Designing a nanobody against an Mth938-like domain

How does a binder grip a surface where oily and charged side chains lie next to each other? Nonpolar groups gain from burial, whereas a charged group pays for losing its water unless it finds a polar partner. A site spanning the helices, strands and loops of an Mth938-like domain-containing protein from Alphaproteobacteria poses this problem. All structures and outcomes here are predictions from computer models, and none has been checked at the bench.

The target sequence is: MRSVPEVSERFLPERALIDSYGNGGFRFAGMSHQGSLLILADGMHAWRPGRFADVGLADFATVLSAGKQPAFLLFGTGATMHLPSPHLMQAFAEAGTALEAMTTGAAVRTYNILLAEKRDVAAALLAVELAR

The starting binder, a 121-residue nanobody, is: QVQLVESGGGLVQAGDSLRLSCAASGLTSSILLMGWFRQAPGREREFVASIFLSTGTTYGTDSVKGRFAISRDNAKNTMYLQMNSLKPEDTAVYYCAALAEVGWDYGWDYWGQGTQVTVSS

Structure prediction before any mutation:
């Protein structure tokens, strides 16, 4: 299995539980993906930013322009928690989607629990080298 | 040890309101999310509503949207579920639950004993 780092590439047509993470990537559905991960109602996608400092508003365009907005997006900010910029928070407030920032490890765990409960959960997860 | 204690349940008529409380004590780790679940006899436990403690952001399942509102008082470590326009299908034992930043299983980490809500037609 080969991860594909192309922007917006969809790996699966639906959400999957994350089996493990670390070494700059994630494993899910029998696959290994190198790089950050964006999970939306329509599946698992490659996500461009590698570090929190690289994250900009454009990286959330798919979420913010979706026909049906999720109630919230779990934002895994990497190995440590980082607060989103006021500009990003304002964009999410205007879209009606709550942005819930936490470490990537906490986001993976929360995502898996909520997905297993069949909740409509979305996530944007920066890859990390070490699983918590 | 972490304990969650629900209160405020009871017998009411359709259309009435109730407010459930969940008092948390013994917390030893960061709690990310608190929530309410319910279980009617012979049915699986189902999610009702949750609140992220960092932002206060709430979410409720479709069947209770517009009728139930979850809230919190961080100073008292207490979460509330305001239940309005109650229907007989809301009859269930209601459980408070908490999801910690770090946990060992695939489910919510802490659960209360439950409080009965009965809605007569």

Numbering runs sequentially along each chain, without an antibody scheme. The target presents Phe72, Leu74, Ala98 and Glu100 on strands, Arg109, Asn112, Ile113, Leu114 and Glu117 in helical structure, and Ala71 and Arg119 in loops. The binder meets them mainly through its CDR2 and CDR3 loops. Each round makes replacements in the binder and compares the result with the parent, the best design so far.

Round 1. Phe52→Met changes a CDR2 ring that rests against the target's Phe72, Leu74 and Glu100. The variant ranks far worse, and no reliable bound arrangement emerges. Methionine is also nonpolar, so the likely need is for a broad, rigid ring that a flexible chain cannot imitate.

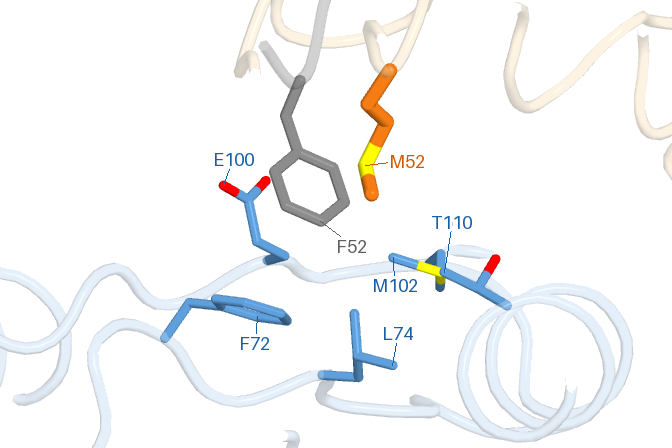
Phe52→Met is shown with the old side chain in gray, the new one in orange and target residues, including Phe72, Leu74 and Glu100, in blue. Dashes in these pictures mark polar contacts in a single prediction; some don't hold up in repeat predictions, and the text doesn't count them.

Round 2. Trp104→Tyr alters a CDR3 residue that only grazes the target's Arg109. The replacement is predicted to be harmless but no improvement, and the parent stays. Tyr104 makes a backbone hydrogen bond to Arg109, yet this peripheral exchange of rings apparently matters little.

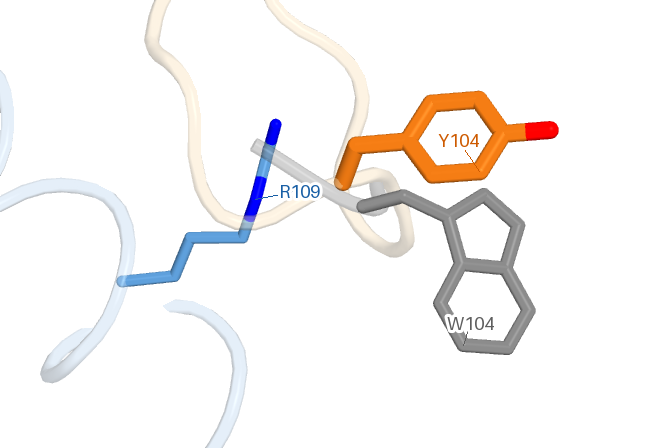
Trp104→Tyr is shown beside the target's Arg109.

Round 3. Tyr106→Asn removes a CDR3 ring in faint contact with the target's Ile113. This design is superior by the score and becomes the parent. Asn106 is just as marginal against Ile113, while over in CDR2, Ser54 gains a hydrogen bond to the target's Glu100. The local contacts do not explain the gain, which may be indirect.

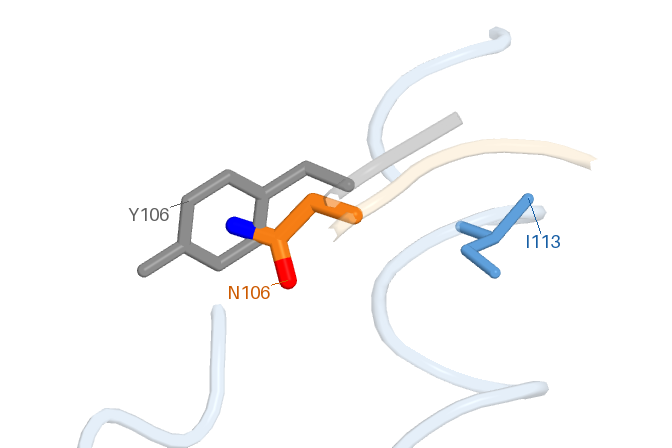
Tyr106→Asn is shown near the target's Ile113.

Round 4. Gly103→Leu/Trp104→Asp changes two CDR3 neighbours that each brush the target's Arg109. The pair ranks worse and is dropped. Leu103 now lies against the target's Arg132, Asp104 has no lasting partner, and the binder's Glu101 reaches the target's Thr103 and Ala106. The loop seems to settle differently, and its new contacts bring no net benefit.

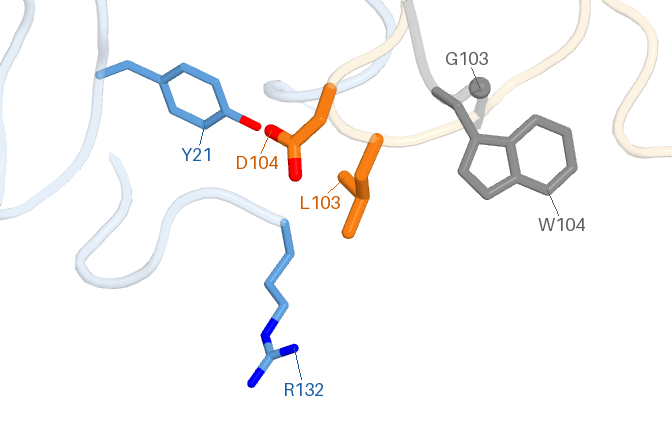
Gly103→Leu/Trp104→Asp is shown with the target's Tyr21 and Arg132, the old binder superimposed on the new pose.

Round 5. Ser50→Asp/Phe52→His replaces a CDR2 serine hydrogen-bonded to the target's Arg119, along with the ring on its Phe72, Leu74 and Glu100. The prediction is that the combination is harmful, so the parent stands. Asp50 forms a salt bridge with Arg119, and His52 hydrogen-bonds to Glu100 but leaves Phe72 and Leu74. The binder's Phe47 also loses Arg119, and its Thr55 loses Glu100. The new polar pairs probably cannot repay the lost nonpolar burial and neighbouring contacts.

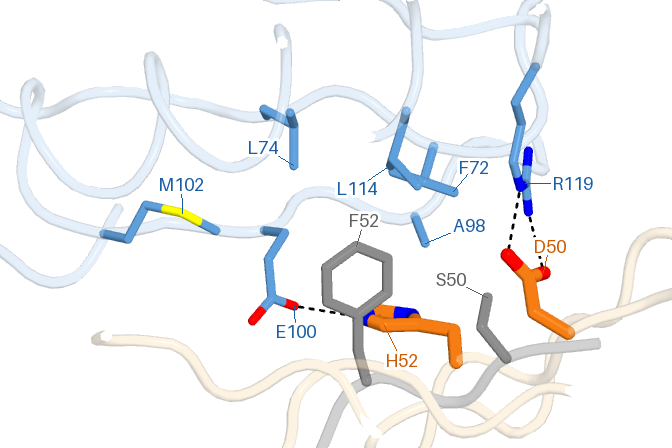
Ser50→Asp/Phe52→His is shown among target residues including Phe72, Leu74, Glu100 and Arg119.

Round 6. Phe52→Lys/Gly103→Tyr exchanges the same CDR2 ring and the glycine at the fringe of the target's Arg109. The result is greatly inferior by the score, with no dependable placement of the binder, and is discarded. Lysine could in principle pair with the target's Glu100, but would bring charge to a nonpolar patch. That reading fits the other replacements of Phe52, although Tyr103 may share the blame.

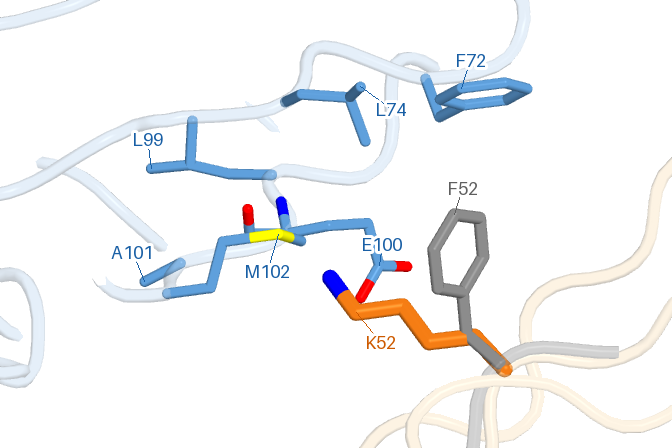
Phe52→Lys is shown near the target's Phe72, Leu74 and Glu100, with the variant overlaid on the parent's pose.

Round 7. In Thr57→Phe/Trp104→Tyr, the outgoing CDR2 threonine touches the target's Ala98 and hydrogen-bonds to its Glu100, while the tryptophan skims its Arg109. The variant ranks better, and both replacements are carried forward. Phe57 gives up the hydrogen bond but covers the target's Ala71, Phe72 and Ala98. Tyr104 stays peripheral, and the binder's Trp108 slips off the target's Ile113. Since Trp104→Tyr alone was neutral in an earlier parent, wider nonpolar burial by Phe57 is the likelier cause.

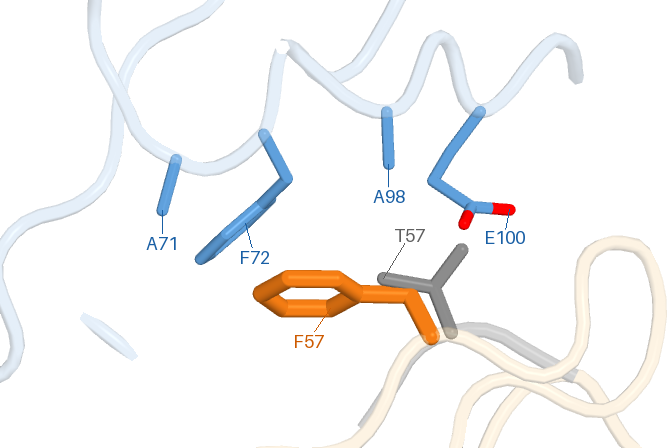
Thr57→Phe is shown with the target's Ala71, Phe72, Ala98 and Glu100.

Round 8. Thr55→Tyr/Trp108→Asn changes two residues that each lean on and hydrogen-bond to a target glutamate: Glu100 for the CDR2 threonine, Glu117 for the CDR3 tryptophan. Together they are predicted to be very harmful and are rejected. The model cannot position the binder with confidence. Tyrosine may be too bulky and asparagine too short to keep these bonds, but their effects cannot be separated.

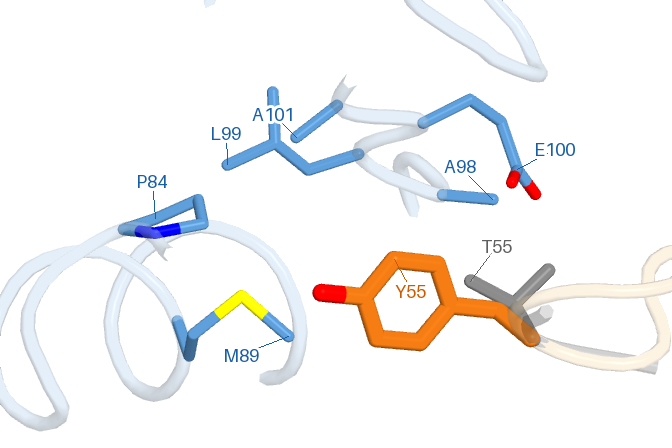
Thr55→Tyr is shown near the target's Ala98, Leu99 and Glu100, with the variant overlaid on the parent's pose.

Round 9. Gly103→Leu/Asn106→Lys involves CDR3 residues that hardly reach the target's Arg109 and Ile113, respectively. This variant is inferior by the score, and the parent remains. Both new side chains stay marginal, and the binder's Glu101 gains contact with the target's Ala106, which does not explain the decline. Losing glycine's backbone freedom or adding positive charge near Arg109 could be responsible.

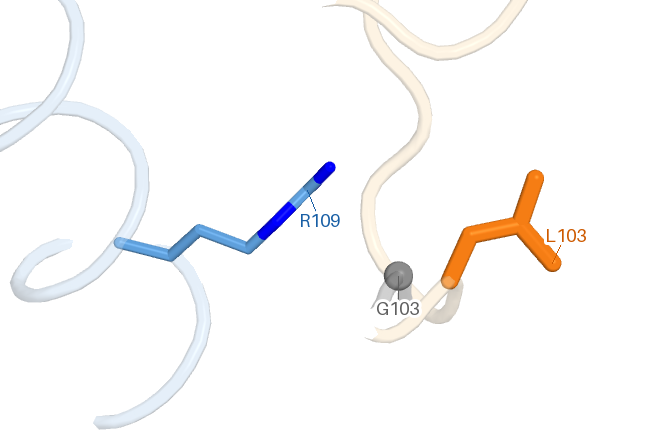
Gly103→Leu is shown beside the target's Arg109.

Round 10. Leu33→Gly/Ser50→Ala trims a CDR1 leucine that meets the target's Leu114 and the serine bonded to its Arg119. The design ranks much worse and is set aside, its binding mode left uncertain. Removing the leucine plausibly opens a cavity, and alanine has no hydroxyl to offer the arginine. Either loss could contribute.

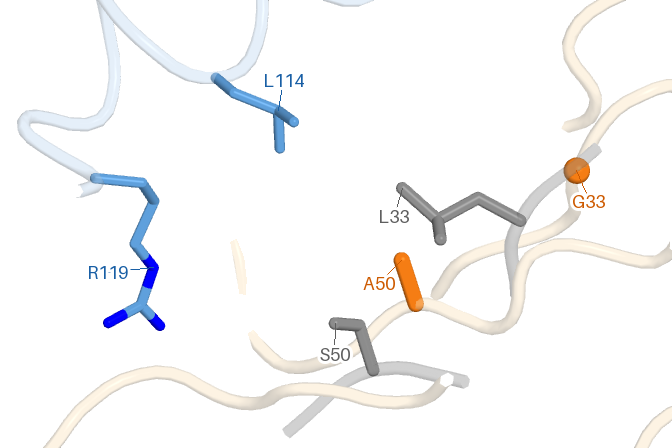
Leu33→Gly/Ser50→Ala is shown with the target's Leu114 and Arg119.

Round 11. Asp109→Tyr replaces the binder's CDR3 aspartate, which forms a salt bridge with the target's Arg109. By the score it is far inferior, and the aspartate is kept. Tyr109 finds no stable contact, the binder's Gly107 loses its backbone bond to Arg109, and framework Phe37 parts from the target's Glu117. This single replacement suggests that the charge pair also holds the surrounding interface in place.

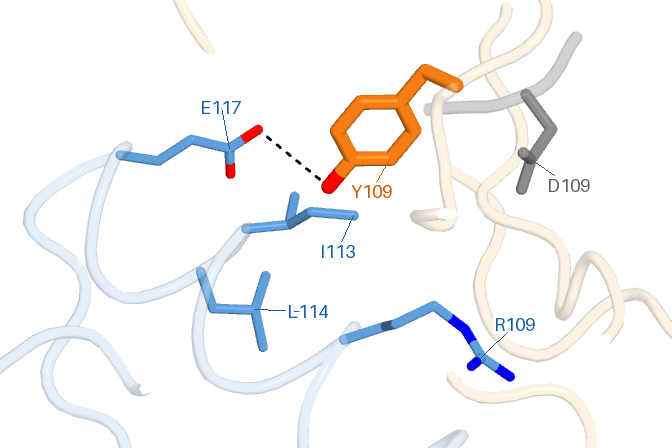
Asp109→Tyr is shown with the target's Arg109, Ile113, Leu114 and Glu117.

Round 12. Thr55→Gly/Tyr104→Asn removes the threonine that touches and hydrogen-bonds to the target's Glu100, plus the ring skirting its Arg109. The pair is predicted to be harmful and is not retained. Gly55 and Asn104 make backbone hydrogen bonds to Glu100 and Arg109, respectively, but the binder's Asp105 loses its own to Arg109. Backbone bonds may be a poor substitute for threonine's close fit, though the change at 104 could also matter.

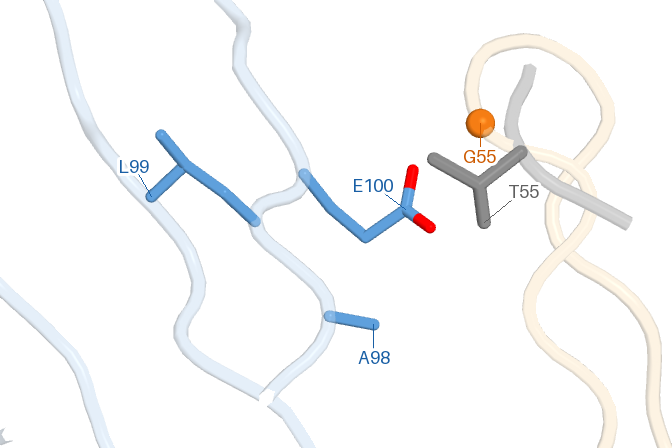
Thr55→Gly is shown beside the target's Ala98, Leu99 and Glu100.

Round 13. Gly107→Pro acts on a CDR3 residue whose backbone hydrogen-bonds to the target's Arg109. It ranks worse, leaving the parent unchanged. Pro107 makes no persistent contact with the target. Proline's ring restricts the backbone, and probably prevents the geometry that the bond requires.

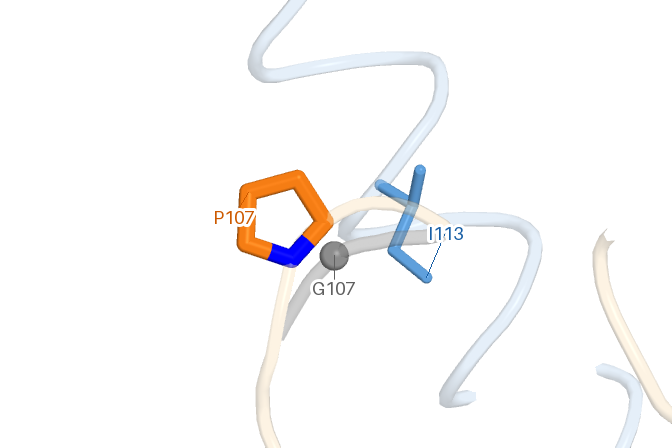
Gly107→Pro is shown near the target's Ile113.

Round 14. Tyr59→Phe/Gly107→Leu changes a CDR2 ring lying along the target's Arg119 and the same glycine bonded to its Arg109. The combination is predicted to be helpful and becomes the parent. Phe59 contacts the target's Phe72 and Leu114 as well as Arg119, and Leu107 keeps the backbone bond, so glycine itself is not required. The binder's Asp105 gains a salt bridge with Arg109 and its Trp108 returns to Ile113, although its Ser50 releases Arg119. Shedding the hydroxyl may let the ring sit deeper, but the leucine could equally help by reshaping CDR3.

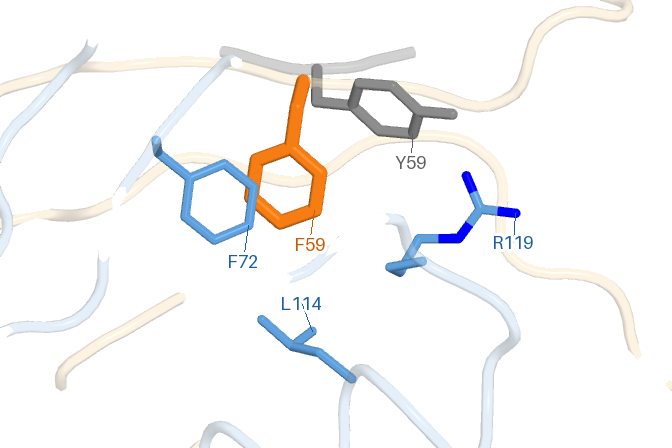
Tyr59→Phe is shown with the target's Phe72, Leu114 and Arg119.

Round 15. Phe59→Asn/Asn106→Asp replaces the ring on the target's Phe72, Leu114 and Arg119, and an asparagine that in this parent rests against its Asn112. The ranking is essentially unchanged, so the parent is kept. Asn59 and Ser50 hydrogen-bond to Arg119, Asp106 adds a hydrogen bond to Asn112, and the binder's Asp105 loses its salt bridge. Polar gains seem to balance the losses, so a ring at 59 is not indispensable.

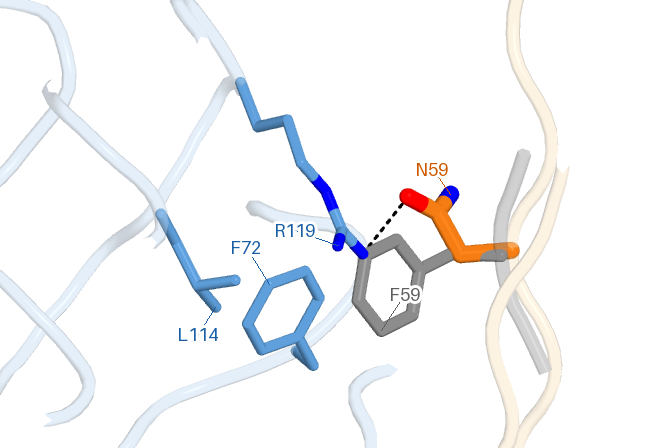
Phe59→Asn is shown with the target's Phe72, Leu114 and Arg119.

Round 16. Phe59→Tyr/Val102→Glu restores the hydroxyl to that ring and changes a CDR3 valine in light contact with the target's Arg109. The variant is inferior by the score and is dropped. Tyr59 retains only a slight touch on Arg119, and Glu102 finds no regular partner, though the binder's Gly103 gains a backbone bond to Arg109. A poorly accommodated hydroxyl would fit round 14, but the glutamate is a second possible cause.

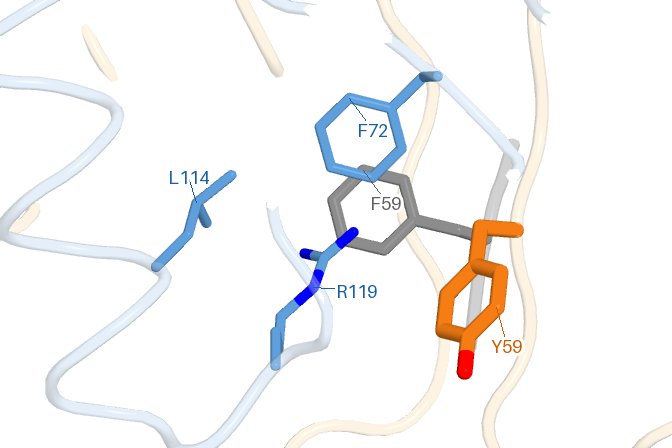
Phe59→Tyr is shown with the target's Phe72, Leu114 and Arg119.

The best design comes from round 14 and carries Thr57→Phe/Tyr59→Phe/Trp104→Tyr/Tyr106→Asn/Gly107→Leu. It ranks far better than the start, and its interface is predicted with confidence.

Its sequence is: QVQLVESGGGLVQAGDSLRLSCAASGLTSSILLMGWFRQAPGREREFVASIFLSTGFTFGTDSVKGRFAISRDNAKNTMYLQMNSLKPEDTAVYYCAALAEVGYDNLWDYWGQGTQVTVSS

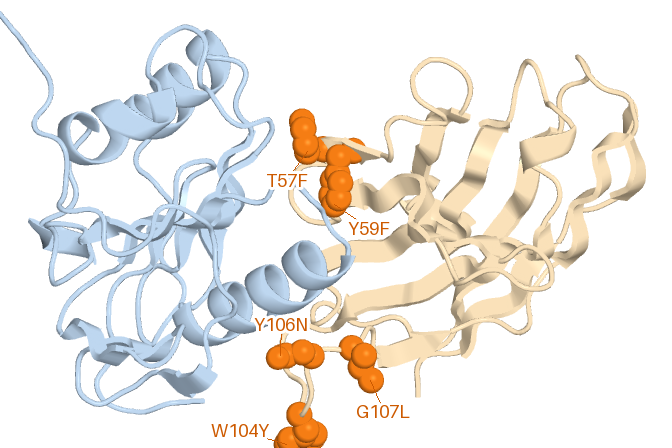
The final complex is shown with the target in pale blue, the binder in pale orange and side chains that differ from the start as orange spheres.

What does this target want from a binder? The predictions favor aromatic cover around the target's Phe72, above all from the binder's Phe52, with Phe57 extending it. At binder position 59, phenylalanine fits, and asparagine is comparable when accompanied by Asp106. They also favor a partner for each target charge: Asp109 for Arg109, supported by Asp105 and the CDR3 backbone, small hydroxyl side chains at 54 and 55 for Glu100, and Trp108 for Glu117. Nonpolar contacts from the binder's Leu99 to Ile113, Phe37 to Glu117 and Phe47 to Arg119 persist from the start, though those positions are never varied.

The predictions argue against flexible or polar residues at binder position 52, loss of the acid at 109 and proline at 107. More tentatively, since the evidence comes from paired replacements, they favor keeping Leu33, Ser50, Thr55, Gly103 and Trp108. An added hydrogen bond or salt bridge should always be weighed against the contacts it displaces.